# Editing a minibinder against toxin Doc

Target, toxin Doc: MSRTRCLTVAEVSEIARLAFGGRPPEVRAPGLLESAVHRPRARMYGRSAHQDRYEQAAALLHAIATNHPLVDGNKRTAWLSAATFLEANGIDLTLADQDAAYDLVVDVASGEVRDLGLIAARLREL

Starting binder: KSFLETFKEPQEYAMKYGGLDPDNIDDLDDFSKIAKEAFEEFGKLNGISPKRISLYLKVYLVMVRL

All structures and changes in binding described here were predicted by computation rather than measured.

## Step 1: M15R

When the binder underwent M15R, its complex with the target was predicted to form about as readily as before. Met15, in the binder's first helix, rested against target Gly21. Arginine kept that contact and added a hydrogen bond to the glycine's backbone, perhaps gaining little because water could supply the same bond. The starting sequence remained the working design.

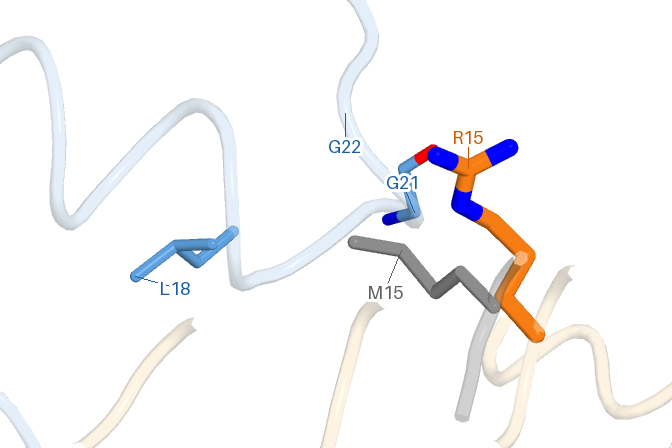
M15R near target Leu18, Gly21 and Gly22, with the old side chain gray, the new one orange and target residues blue. Each close-up shows one of several predicted models, with close polar atoms joined by dashes; a bond that most other predictions lack is treated as absent in the text.

## Step 2: R65Y

The R65Y form performed on a par with the working design in the predictions. Arg65, in the binder's third helix, formed a salt bridge with target Asp99 and lay against target Tyr102. Tyrosine kept only the Tyr102 contact, suggesting that the salt bridge was dispensable. The edit was not kept.

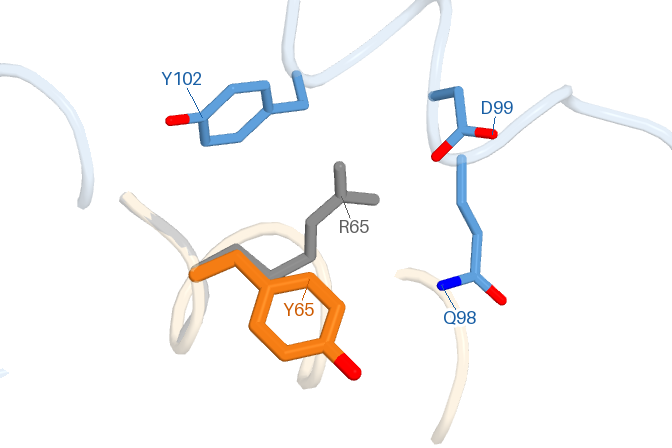
R65Y beside target Gln98, Asp99 and Tyr102.

## Step 3: T6I

Carrying T6I, the binder formed an interaction whose computed strength roughly matched that of the working design. Thr6, in the binder's first helix, had no persistent partner, whereas isoleucine reached target Glu87. A hydrophobic group probably had little to gain beside a charged residue, and threonine stayed.

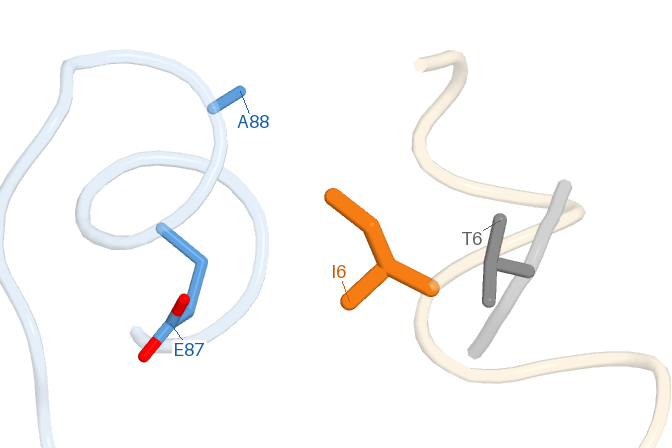
T6I beside target Glu87 and Ala88.

## Step 4: P22Y

With P22Y, predicted affinity was lowered relative to the working design. Binder loop residue Pro22 sat against target Gly21 while its backbone hydrogen-bonded to target Arg76. Tyrosine gave up both interactions, instead leaning on Arg76 and bonding to the backbone of target Ala19. Binder Asp23 also lost touch with target Phe20. Proline's rigid ring may have held the loop in a shape that fitted this surface, and it was retained.

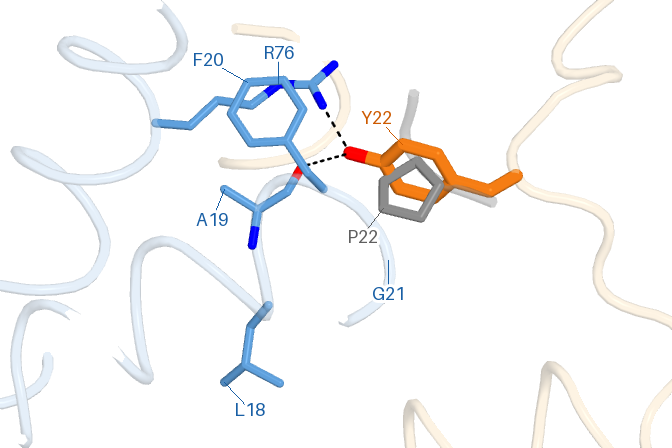
P22Y among target Ala19, Phe20, Gly21 and Arg76.

## Step 5: K51R

With the working design as the baseline, K51R kept modelled affinity about level. Lys51, in the binder's third helix, touched target Thr94. Arginine did likewise and added a salt bridge to target Asp92, whose benefit may have been offset by the cost of drawing both charges away from water. The edit was set aside.

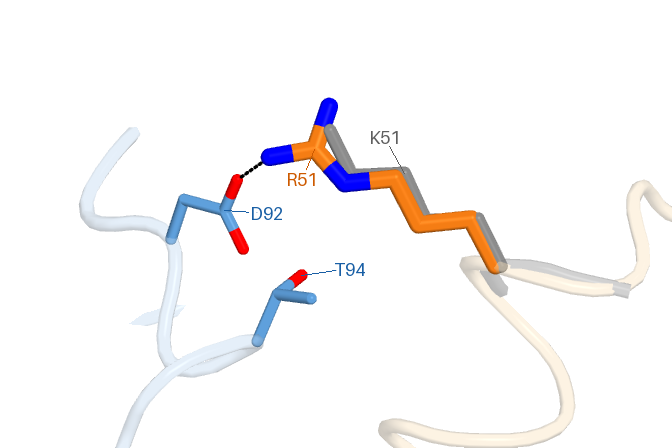
K51R beside target Asp92 and Thr94.

## Step 6: K58L

K58L, in the binder's third helix, left predicted binding essentially as it was. Lys58 hydrogen-bonded to the backbone of target Thr94 and Ala96 and lay along Ala96 and Gln98. Leucine preserved the packing but could not make the bonds, which apparently were not essential. The working design was unchanged.

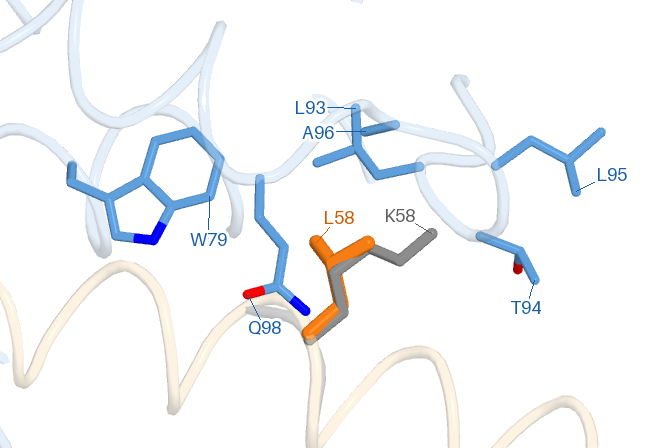
K58L near target Thr94, Ala96 and Gln98.

## Step 7: L4Y/V62L

After L4Y/V62L, the complex was expected to form less readily than with the working design. In the binder's first helix, Leu4 touched target Glu11 and Ile15, while tyrosine touched Glu14 and Ile15. In its third helix, Val62 nestled among target Trp79, Gln98 and Ala101, and leucine exchanged Gln98 for Tyr102. Binder Lys58 also lost its hydrogen bond and packing with target Ala96. Both replacements were bulkier, so crowding was plausible, but neither could be blamed individually. Both were dropped.

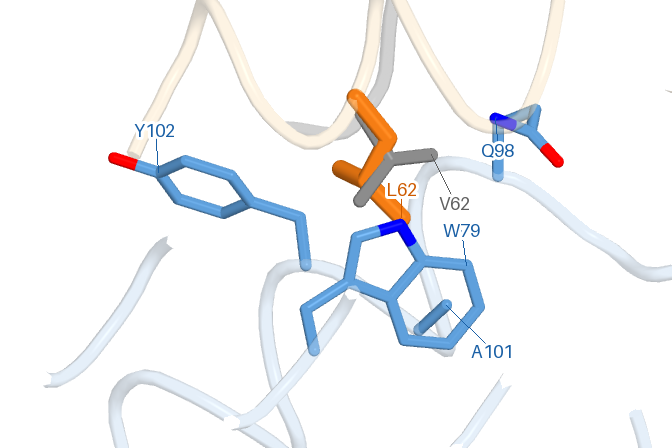
V62L among target Trp79, Gln98, Ala101 and Tyr102.

## Step 8: L66Y

The L66Y form was predicted to perform worse than the working design. Leu66, at the binder's C-terminus, was surrounded by target Lys75, Arg76, Trp79, Tyr102 and Val105. Tyrosine kept these neighbours, reached Val106 and hydrogen-bonded to the backbone of Ala101, so the contacts alone did not explain the decline. Possibly this largely hydrophobic pocket accommodated a larger, more polar side chain poorly. Leucine stayed.

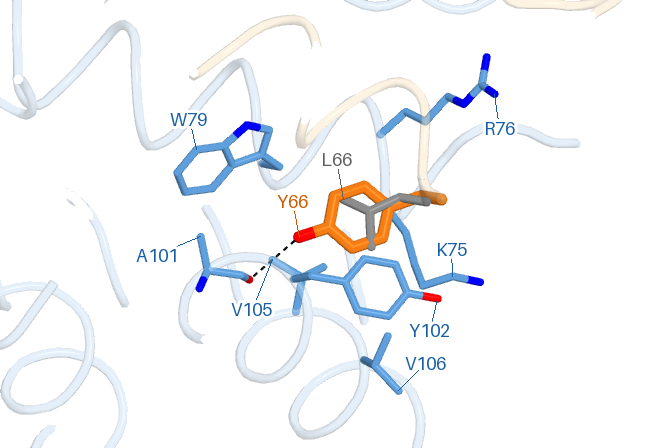
L66Y among target Lys75, Arg76, Trp79, Ala101, Tyr102, Val105 and Val106.

## Step 9: D23N/R65M

Carrying D23N/R65M, the binder made a modelled interaction about as strong as the working design's. Binder loop residue Asp23 lay against target Phe20 and Arg23, forming a salt bridge with the latter. Asparagine instead hydrogen-bonded to target Arg76 and the Phe20 backbone. Binder Met65, like tyrosine earlier, kept target Tyr102 and lost the bridge to Asp99. The edits could have been individually neutral or could have cancelled, and neither was carried forward.

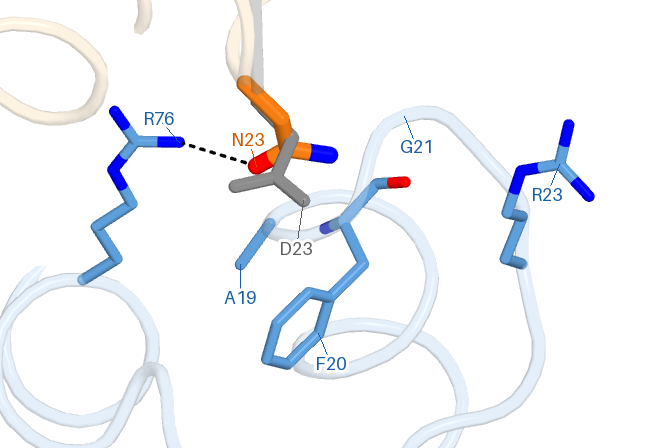
D23N near target Phe20, Arg23 and Arg76.

## Step 10: D23I

With D23I, predicted affinity was raised relative to the working design. Isoleucine kept the loop's contacts with target Phe20 and Arg23 but gave up the salt bridge, and binder Gln11 lost contact with target Leu18. The likely explanation was that a hydrophobic side chain suited the phenyl ring and the arginine's aliphatic stem better than a carboxylate did. D23I entered the working design.

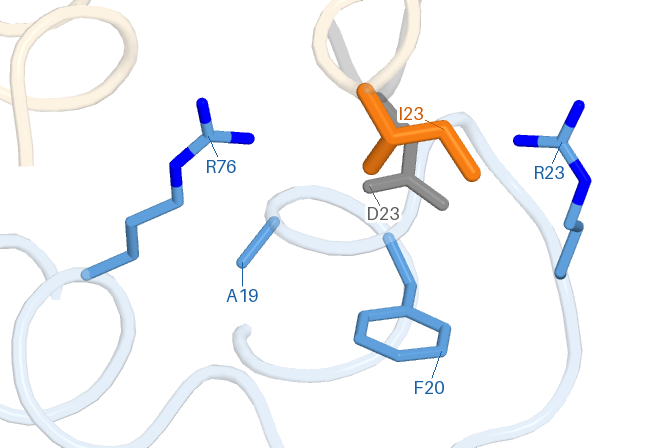
D23I near target Ala19, Phe20, Arg23 and Arg76.

## Step 11: P10M/K58A

Against the new baseline, P10M/K58A raised computed affinity by a large margin. Binder position 10 had no lasting target contact as either proline or methionine. Binder Ala58 lost lysine's hydrogen bonds and its contact with target Ala96, touching Leu95 and Gln98 instead, and binder Val59 also reached Leu95.

Along the binder's first helix, Leu4 traded target Glu11 and Glu14 for Leu18, and binder Gln11 gained a hydrogen bond to that leucine's backbone. Binder Glu12 no longer sat near the like charge of target Glu14. Removing proline may have regularized this helix, while the small alanine may have let the third helix settle closer. Neither edit was tested alone, and both joined the working design.

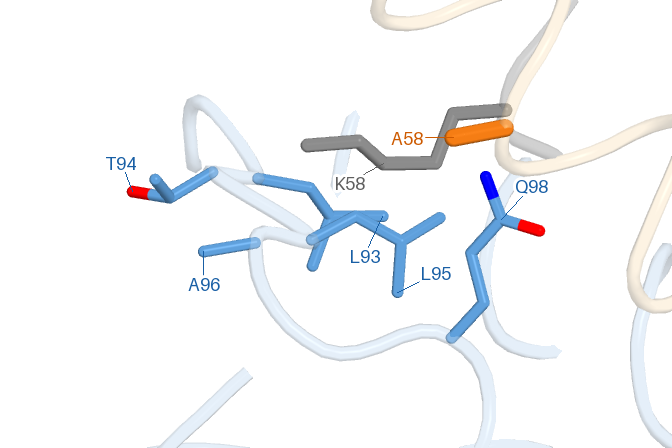
K58A near target Thr94, Leu95, Ala96 and Gln98.

## Step 12: F3M/L66M

When the binder underwent F3M/L66M, the complex was predicted to form far less readily. Phe3, in the binder's first helix, covered target Thr84 and Glu87, but methionine reached only Glu87. Binder Met66 kept all of leucine's neighbours. Although some contacts appeared elsewhere, binder Lys8, Asp21 and Pro22 lost their respective interactions with target Leu18, Arg23 and Gly21. Flexible methionines may have anchored the binder's ends less firmly, though their shares of the loss were unknown. The pair was discarded.

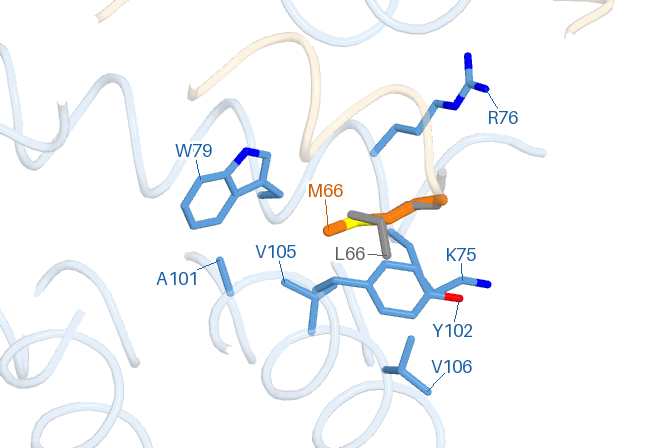
L66M among target Lys75, Arg76, Trp79, Tyr102 and Val105.

## Step 13: F3L/L55Q

The F3L/L55Q form performed worse than the working design in the predictions. Binder Leu3 still met target Thr84 and Glu87. In the third helix, binder Leu55 had rested on target Leu93, whereas glutamine only grazed Asp92 and Leu93. Among other shifts, binder Leu4 and Lys8 left target Leu18, and binder Asp21 lost its bridge to target Arg23. Weaker hydrophobic packing at position 55 was a plausible cause, but the loss of the ring at position 3 could also have mattered. Neither edit was kept.

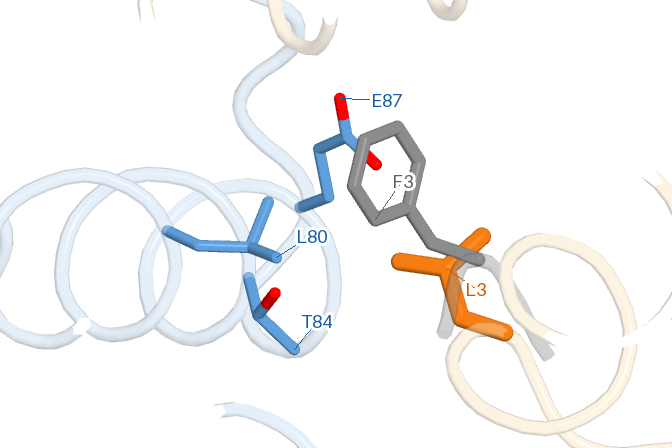
F3L beside target Leu80, Thr84 and Glu87.

## Step 14: M63D

Carrying M63D, the binder formed a far weaker predicted interaction than the working design did. Met63, in the binder's third helix, lay against target Leu18, Ala19 and Arg76. Aspartate kept the backbone hydrogen bond to Arg76 and touched Arg76 and Trp79, but lost Leu18 and Ala19 and made no salt bridge. Contacts shifted elsewhere too, with binder Leu4 leaving target Leu18 and binder Pro22 leaving target Gly21. Placing a charge in this mostly nonpolar site was probably costly, so far as the contacts could tell. Methionine stayed.

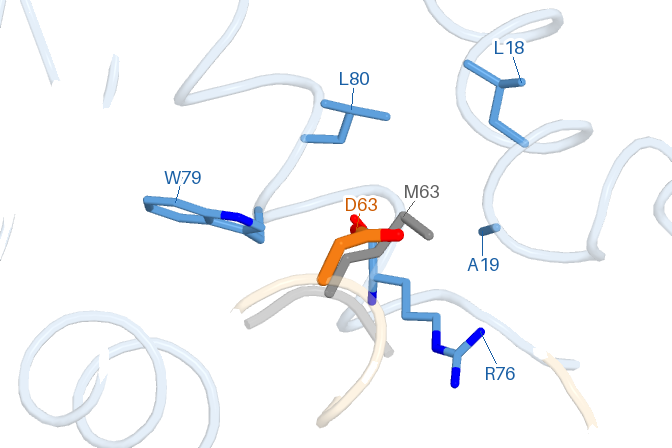
M63D among target Leu18, Ala19, Arg76, Trp79 and Leu80.

## Step 15: I23L/I25V

With I23L/I25V, expected affinity was neither clearly raised nor lowered. In the binder's loop, Leu23 met target Phe20 and Arg23 just as isoleucine had, while position 25 made no stable contact before or after. Binder Arg52 gained a salt bridge to target Asp92 without evident benefit. The result suggested that hydrophobic character mattered more than exact shape at binder position 23. The working design kept both isoleucines.

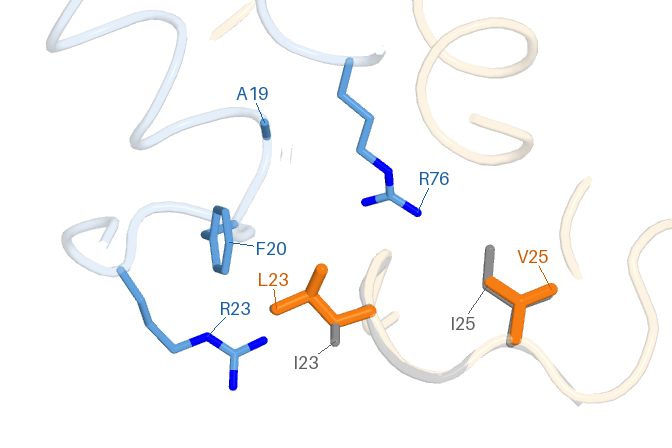
I23L/I25V with target Ala19, Phe20, Arg23 and Arg76.

## Step 16: M15R

Applied to the updated working design, M15R kept predicted affinity near baseline. Binder Met15 touched target Gly21, but this time arginine found no steady partner. Nearby contacts were reshuffled, with binder Leu4 moving from target Leu18 to Glu11 and binder Gln11 settling against Leu18. Together with the first step, this suggested that the choice between these side chains mattered little. The edit was not adopted.

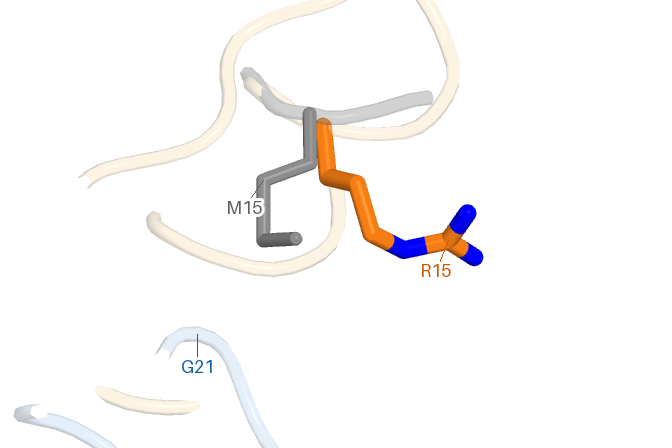
M15R with target Gly21.

## The resulting design: P10M/D23I/K58A

The best design overall carried P10M/D23I/K58A. It was predicted to bind far better than the starting binder, with a confidently modelled interface.

Final binder: KSFLETFKEMQEYAMKYGGLDPINIDDLDDFSKIAKEAFEEFGKLNGISPKRISLYLAVYLVMVRL

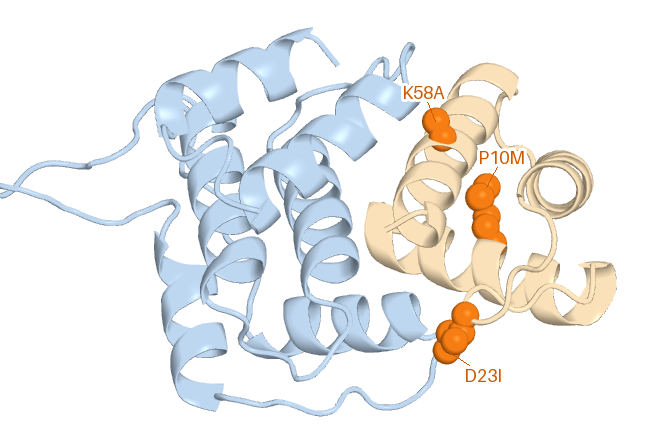
The whole final complex, with the target pale blue, the binder pale orange and the P10M/D23I/K58A side chains as orange spheres.

## What the predictions favored

The modelled interface rested mainly on hydrophobic side chains. Binder Val59, Val62 and Leu66 gathered around target Trp79, binder Met63 reached target Leu18 and Ala19, and binder Leu55 met target Leu93. The binder's Phe3, Leu4 and Phe7 covered target Ile15, Leu18, Leu80 and Thr84, while the backbones of binder Pro22, Met63 and Val64 hydrogen-bonded to target Arg76.

In the binder, the predictions favored proline at position 22, an aliphatic residue at 23, and methionine at 10 together with alanine at 58. They were largely indifferent to the polar contacts added or removed at 15, 51 and 65. They disfavored aspartate at 63 strongly, and tyrosine at 22 or 66 as well. Paired edits also argued against enlarging 4 and 62 together, and against replacing Phe3 alongside either a polar residue at 55 or, especially, methionine at 66. Overall, they favored well-fitted nonpolar side chains over extra hydrogen bonds or salt bridges.